# A nanobody against ribosomal protein uS10

The binder covers a largely hydrophobic surface of small ribosomal subunit protein uS10, where a helix lies beside a β-strand, with a connecting loop at one end and the chain termini at the other. All structures and binding effects here are computed predictions and may be mistaken.

Target: MTQSARIKLTSTSLPKLDGVCTEILGIGKKTGVRVKGPTPLPVKRLNVVTRKSPCGNGTETYEKWEMRMHRRIIDLNADDKAIRQLMRLKIPDDVYIELSLK

Starting nanobody: QVKLQESGGGLVQPGGSLRLSCASSVPIIIFKDLGWYRQAPGKQRELVAGITDSDRTNYADSVKGRFTISRDDAKNTVFLQMNSLTTEDTAVYYCNAYLEWYNTKADYWGQGTQVTVSS

Folding the sequences together gives this model.
């Protein structure tokens, strides 16, 4: 029995994101399942505003930061062997990964 | 789409036995926890039996020694063997599966199967 599954990956770190994608593709190769992707999604941009002067004087200055959230989708038809390897996958803390069963 | 389908319910006399089955449309090895819940009319849904991905089981006090949960990963099916049934076991029995993987946490429920214990 095979299961059509979608994995969505999100990270601010391209090297870590691409590394996890490579590991998932490697699982596909080792288990012989069909894999589509990684498909890039539009970059999500988040603005973070912080105070430069936390001491609370009468004039406040702010520093604006932009976080770029890179996203990838991988679709695969996983069998039991692929699922077992996916369940044991280890990823870096700054990679957000979700599974959808289609 | 994850689908859980219960079967094996029905009418049985006190002291009788039934075996419930829950067939999954996806491999059940993907779930962290599988279980059976029941709900009698006018009462809250309660856990009856659970089984983990490491085959550890747990049971409600009211069913210990009488009910046995098991799983067959090859058939993608969870079972509940119910022995020594009493009228207090009358309820709708629901199959539950819990998926937990990194940033994904989801519960799935079947539609339920009626179990009625009466003479």
């Amino acid at each position: 029995m095979t299961q059509s599954a979608r994995i969505k990956l999100t990270s601010t770190s391209l090297p870590k994101l691409d590394g996890v994608c490579t590991e998932i593709l490697g699982i596909g190769k080792k288990t012989g399942v069909r894999v589509k992707g990684p498909t890039p999604l539009p970059v999500k941009r988040l603005n973070v505003v912080t105070r430069k002067s936390p001491c609370g004087n009468g004039t406040e200055t702010y520093e604006k930061w932009e976080m770029r959230m890179h996203r990838r989708i991988i679709d695969l038809n996983a069998d039991d062997k692929a699922i077992r390897q996916l369940m044991r996958l280890k990823i870096p803390d700054d990679v957000y990964i979700e599974l959808s069963l289609k | 789409q994850v689908k859980l389908q219960e079967s094996g319910g029905g009418l049985v006399q006190p002291g009788g036995s039934l075996r419930l089955s829950c067939a999954s449309s996806v491999p059940i090895i993907i779930f962290k926890d599988l279980g059976w819940y029941r709900q009698a009319p006018g009462k809250q849904r309660e856990l009856v039996a659970g089984i983990t991905d490491s085959d550890r089981t747990n049971y409600a006090d009211s069913v210990k020694g009488r009910f046995t949960i098991s799983r067959d990963d090859a058939k993608n099916t969870v079972f509940l063997q119910m022995n020594s049934l009493t009228t207090e076991d009358t309820a709708v029995y629901y199959c539950n599966a819990y998926l937990e993987w990194y940033n994904t946490k989801a519960d799935y429920w079947g539609q339920g199967t009626q179990v009625t214990v009466s003479s």

Numbering is sequential along each chain and follows no antibody scheme. In the binder's CDR1, V26 touches target Q3, while P27, I29 and I30 gather around I83 of the target helix. In CDR3, W101 and Y102 lie near the target's L86–I91 stretch, and N103 and T104 follow the strand carrying target I97 and L99. All changes are in the binder, and each mutant is compared with the parent, the best design so far.

## The CDR3 tip and the CDR1 rim

Mutant 1 carries Y102R and A106Q. The predicted effect is strongly affinity-reducing. In the parent, Y102 rests against target L89, I91 and I97 and hydrogen-bonds to the L89 backbone, while A106 makes no lasting contact. The mutant cannot be placed reliably on the target. A charged arginine may be a poor substitute for a ring among these aliphatic residues, though the two changes are not separated.

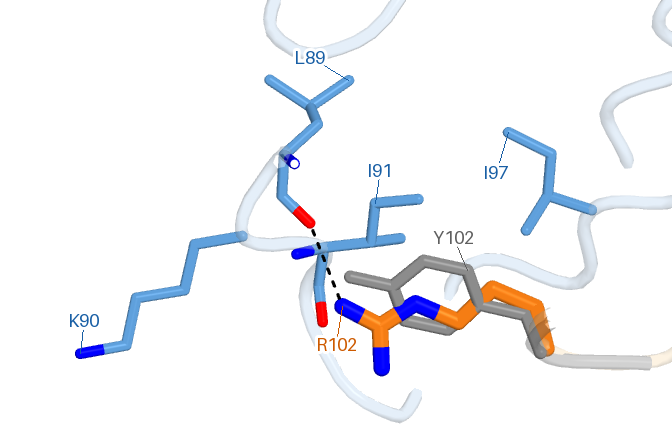
Y102R near target L89, I91 and I97, with the old side chain in gray, the new one in orange and target residues in blue. The close-ups each come from a single predicted structure, whose polar contacts are dashed; only those that persist from model to model count as bonds in the text.

If V26I and P27E are applied, in mutant 2, binding is expected to stay about flat. I26 touches target Q3 just as valine does. E27 trades proline's contacts with target M1 and I83 for a salt bridge to R84, but also comes close to the negatively charged D80. Attraction and repulsion may cancel. Y102 picks up a hydrogen bond to the target I91 backbone, yet the parent is retained.

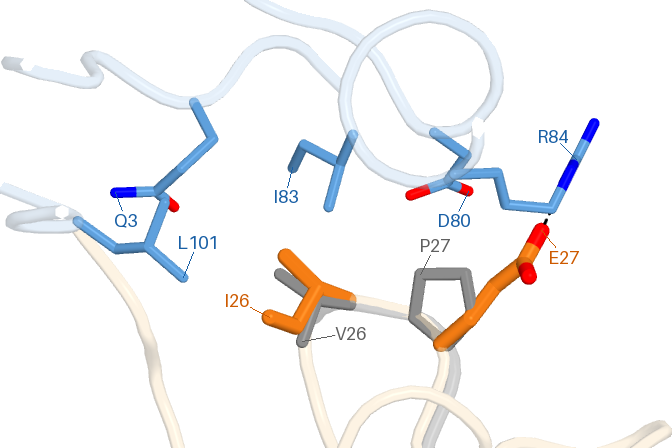
P27E and V26I near target Q3, D80, I83 and R84, with the old binder laid onto the new pose.

## The strand edge and the hydrophobic face

With N103W, mutant 3 seems more loosely bound in the prediction. N103 lies along target Y96 and I97 and hydrogen-bonds to the I97 backbone through both its main chain and its side chain. Tryptophan yields no trustworthy pose. Its bulky ring probably cannot reproduce the small amide's fit against the strand.

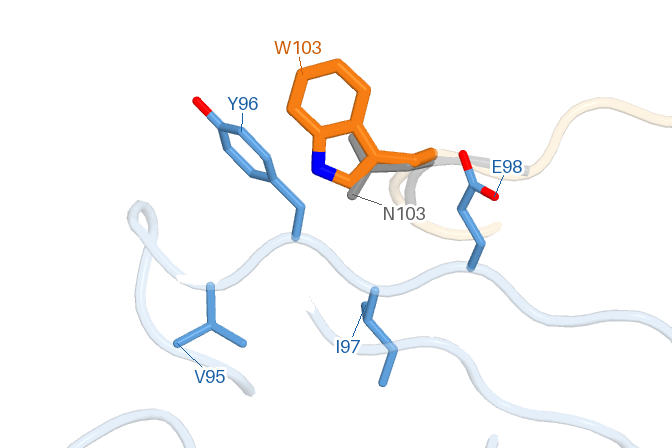
N103W beside target V95, Y96, I97 and E98.

Applied together in mutant 4, I30V and Y102R are predicted to disfavor binding heavily. I30 normally reaches target I83, M87 and L101, and valine is one carbon smaller. Arginine again removes the ring beside target I91 and I97. With the pose unresolved and both loops altered, the cost of the valine itself is unknown.

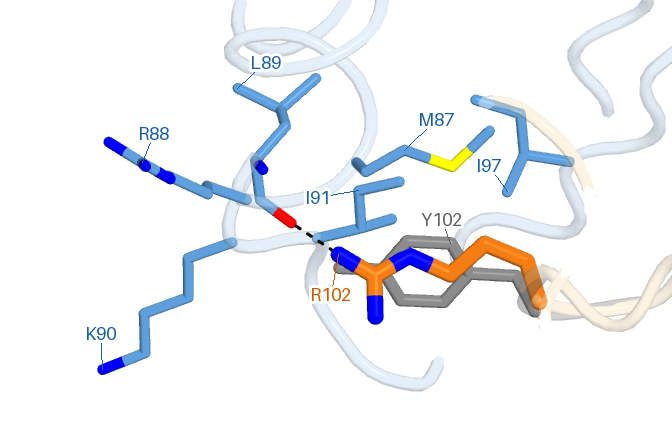
Y102R with target M87, L89, K90, I91 and I97.

Mutant 5, T104V, is a probable large impairment by computation. The T104 hydroxyl hydrogen-bonds to the backbone of target L99. Valine has almost the same shape with a methyl in place of that hydroxyl, and no dependable complex emerges. Since this is the only change, the hydrogen bond looks important for holding CDR3 along the strand.

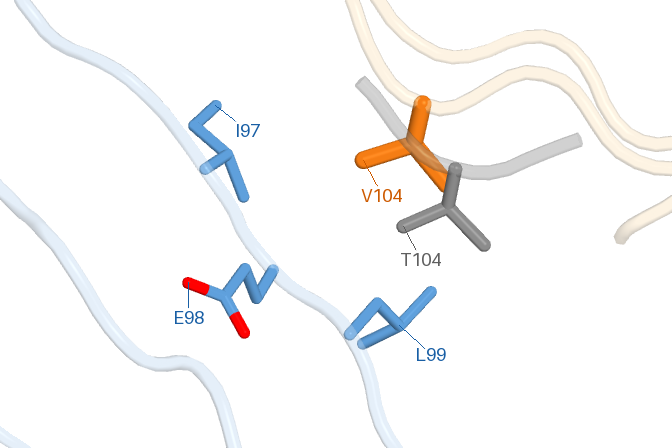
T104V beside target I97, E98 and L99.

Mutant 6 combines I30P and S54D, and is predicted to be sharply affinity-reducing. S54, in CDR2, has no regular contact with the target, whereas I30 sits against the hydrophobic face. The binding mode becomes uncertain. Proline would shorten the reach toward target M87 and L101 and constrain the CDR1 backbone, making it the likelier cause, although it is not tested alone.

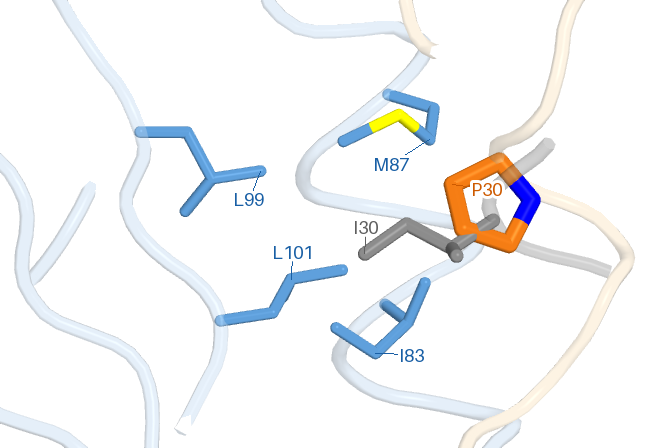
I30P facing target I83, M87, L99 and L101.

If Y102S is applied, in mutant 7, predicted binding goes far down, and the model no longer settles on a pose. Serine keeps a hydroxyl, but is probably too short to reach the target L89 backbone or cover I91 and I97. A hydroxyl alone appears not to replace tyrosine here.

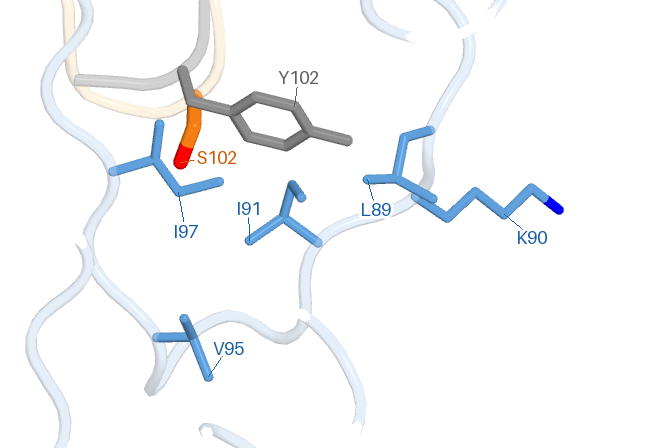
Y102S near target L89, I91, V95 and I97.

With W101Y and N103D, the modelled complex of mutant 8 seems much more loosely bound. W101 spreads over target L86, M87, I97 and L99 and donates a hydrogen bond to the L86 backbone. Tyrosine offers a smaller ring, and aspartate lacks the donor group of N103 while adding a negative charge near target E98. Either could explain why no credible pose is found.

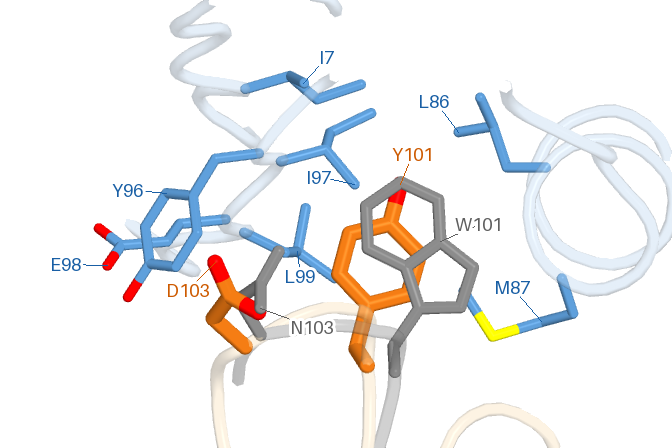
W101Y and N103D near target L86, M87, I97, E98 and L99, with the mutant laid onto the earlier design's pose.

Applied to the parent, P27V and Y102R disfavor predicted binding in mutant 9. V27 keeps proline's contacts with target M1 and I83, and binder N76 also reaches M1. R102 still touches target I91 and I97 and hydrogen-bonds to the I91 backbone, but loses both the contact and the bond with L89. Arginine can therefore be accommodated, though all the mutants carrying it fall behind the parent.

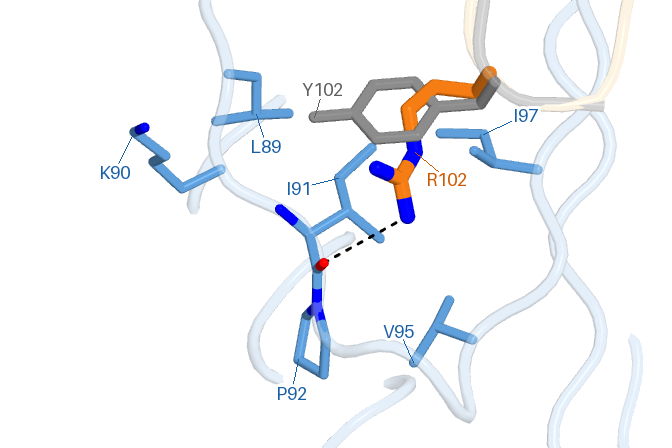
Y102R among target L89, I91, P92, V95 and I97.

## CDR1 between the helix and the strands

Mutant 10, I30F, is a probable improvement by computation. Phenylalanine keeps isoleucine's contacts with target I83, M87 and L101 and extends to Q3 and L99. Binder W101 also gains contact with target I7. The larger ring seems to fill the hydrophobic space between helix and strands more completely. This mutant becomes the parent.

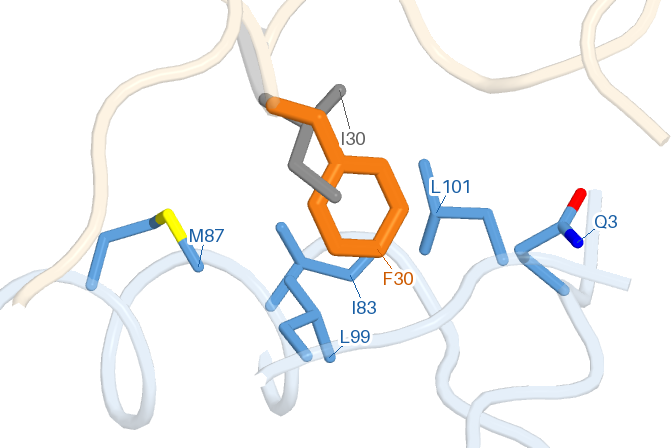
I30F among target Q3, I83, M87, L99 and L101.

Mutant 11 carries F30G and T104G, with a strongly affinity-reducing prediction. The glycines remove both the ring between helix and strands and the hydroxyl that bonds to the target L99 backbone, and they make both loops more flexible. No reliable placement remains. This fits the single changes at these positions, without showing which loss matters more.

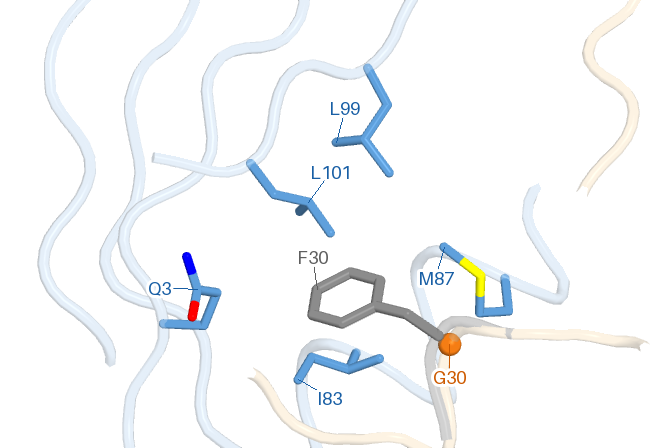
F30G near target Q3, I83, M87, L99 and L101, with the mutant laid onto the earlier design's pose.

If P27M is applied, in mutant 12, binding is expected to drop steeply. In this parent, P27 touches target M1, Q3 and I83. Methionine keeps these, adds T2 and D80, and hydrogen-bonds to Q3 through its main chain. Elsewhere, binder I29 loses contact with target R84, and N103 fits less closely against I97. The contacts do not readily explain so large a drop.

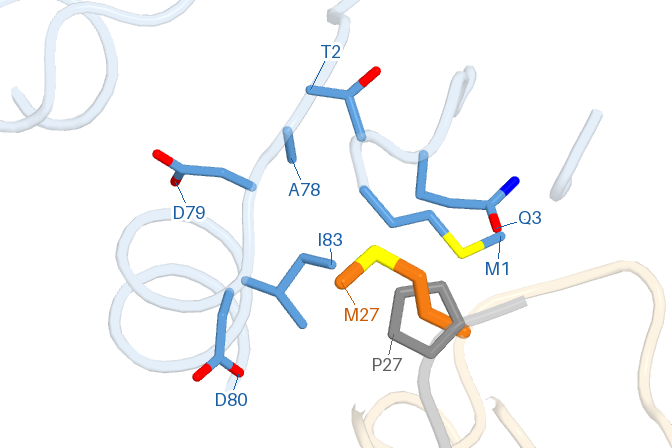
P27M near target M1, T2, Q3, D80 and I83.

With V26S and Y102W, mutant 13 seems far more loosely bound in the model. Serine removes a small hydrophobic group from beside target Q3. Tryptophan keeps position 102 aromatic, but may be too wide for the site by target L89 and I91. The pose is too uncertain to check that idea, and either change could be responsible.

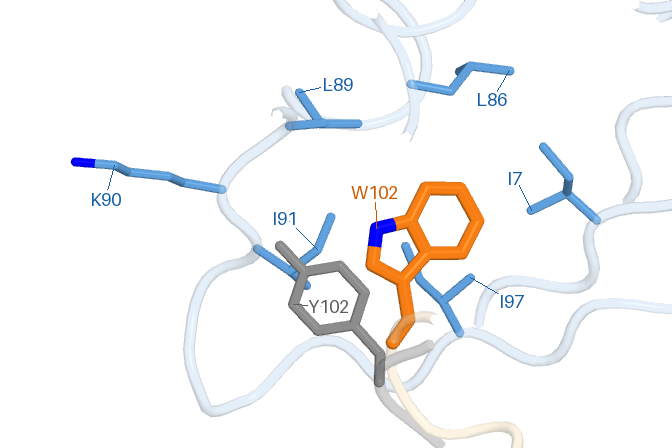
Y102W near target L86, L89, I91 and I97.

Applied in mutant 14, P27Q and D55G are predicted to favor binding. Q27 stays against target M1 and I83, gives up Q3, and adds a hydrogen bond to the M1 backbone. An uncharged amide may suit this rim because it can donate a bond without repelling target D80. Position 55 in CDR2 stays clear of the target as either residue, but an indirect contribution is possible. Both changes pass into the new parent.

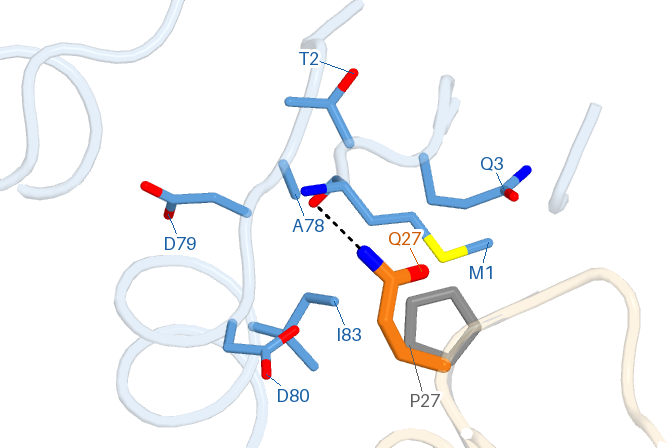
P27Q near target M1, Q3, A78, D80 and I83.

## The helix surface and the adjoining loop

Mutant 15, I29L with Y102A, is a probable large impairment by computation. L29 meets target D80, I83 and R84, as isoleucine does. A102 keeps only the I91 contact, losing L89, I97 and the hydrogen bond. Binder N103 loses its main-chain bond to target I97, and binder Q1 and V2 let go of target K102 and L101. New contacts from binder V26 to L101 and Q27 to Q3 apparently cannot compensate.

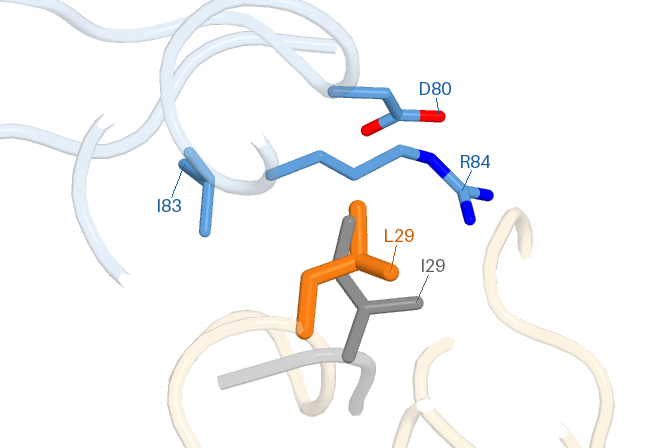
I29L against target D80, I83 and R84.

Mutant 16 pairs I29P with W101R, and the prediction is again strongly affinity-reducing. The binder adopts a different pose, in which neither new residue holds a consistent contact. I29's place on the target helix is lost, as is W101's broad coverage from target I7 to L99. Putting a charge into that hydrophobic site is a plausible cause, but proline may also distort CDR1.

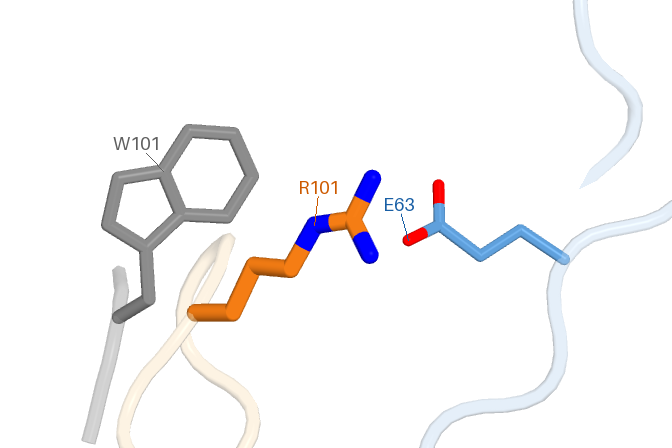
W101R with target E63, with the old binder laid onto the new pose.

If I29L and Y102H are applied, in mutant 17, predicted binding goes up. L29 preserves the contacts with target D80, I83 and R84. H102 keeps the hydrogen bond to the L89 backbone and still touches I91 and I97, though it no longer leans on L89. Binder W101 gains target E98, while F30 loses M87.

This mutant differs from mutant 15 only at position 102, so histidine is strongly preferred to alanine, probably because it supplies both a ring and a hydrogen-bond donor. The contacts do not show which change accounts for the gain over the parent, and both are kept.

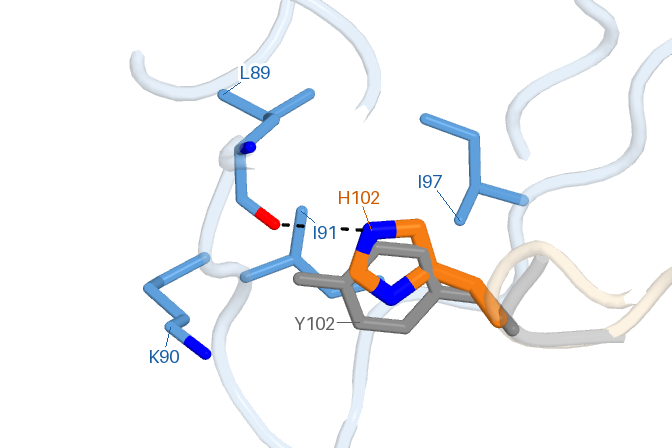
Y102H near target L89, K90, I91 and I97.

## The interface as a whole

Mutant 17 is the best design overall, carrying P27Q, I29L, I30F, D55G and Y102H. It is predicted to bind far better than the starting nanobody, and its interface is modelled with confidence.

Final nanobody: QVKLQESGGGLVQPGGSLRLSCASSVQILFFKDLGWYRQAPGKQRELVAGITDSGRTNYADSVKGRFTISRDDAKNTVFLQMNSLTTEDTAVYYCNAYLEWHNTKADYWGQGTQVTVSS

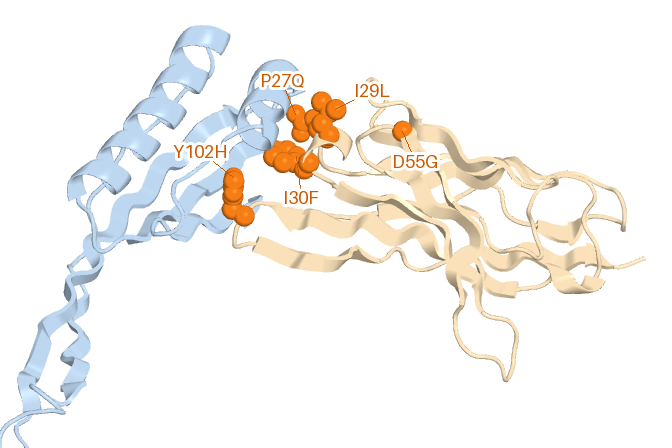
The whole final complex, with the target in pale blue, the binder in pale orange and the side chains that differ from the start as orange spheres.

The predictions favor a binder that fills this target's hydrophobic face with rings and hydrogen-bonds to the backbone around it. In CDR1, they favor phenylalanine at position 30, between target I83, L99 and L101, and a branched aliphatic residue at 29 on the helix. At 27 the best design has glutamine, which bonds to the backbone of target M1 and A78.

In CDR3, they favor keeping W101 over target L86, M87, I97 and L99, with a modestly sized ring that can donate a hydrogen bond, histidine or tyrosine, at 102. N103 and T104 supply the small polar side chains that meet the strand backbone at target I97 and L99.

The clearest things to avoid are serine at 102, bulk at 103, loss of the hydroxyl at 104 and methionine at 27. Smaller residues at 30, proline at 29, replacements for W101, and arginine, alanine or tryptophan at 102 also look unfavorable, though each appears only alongside another change.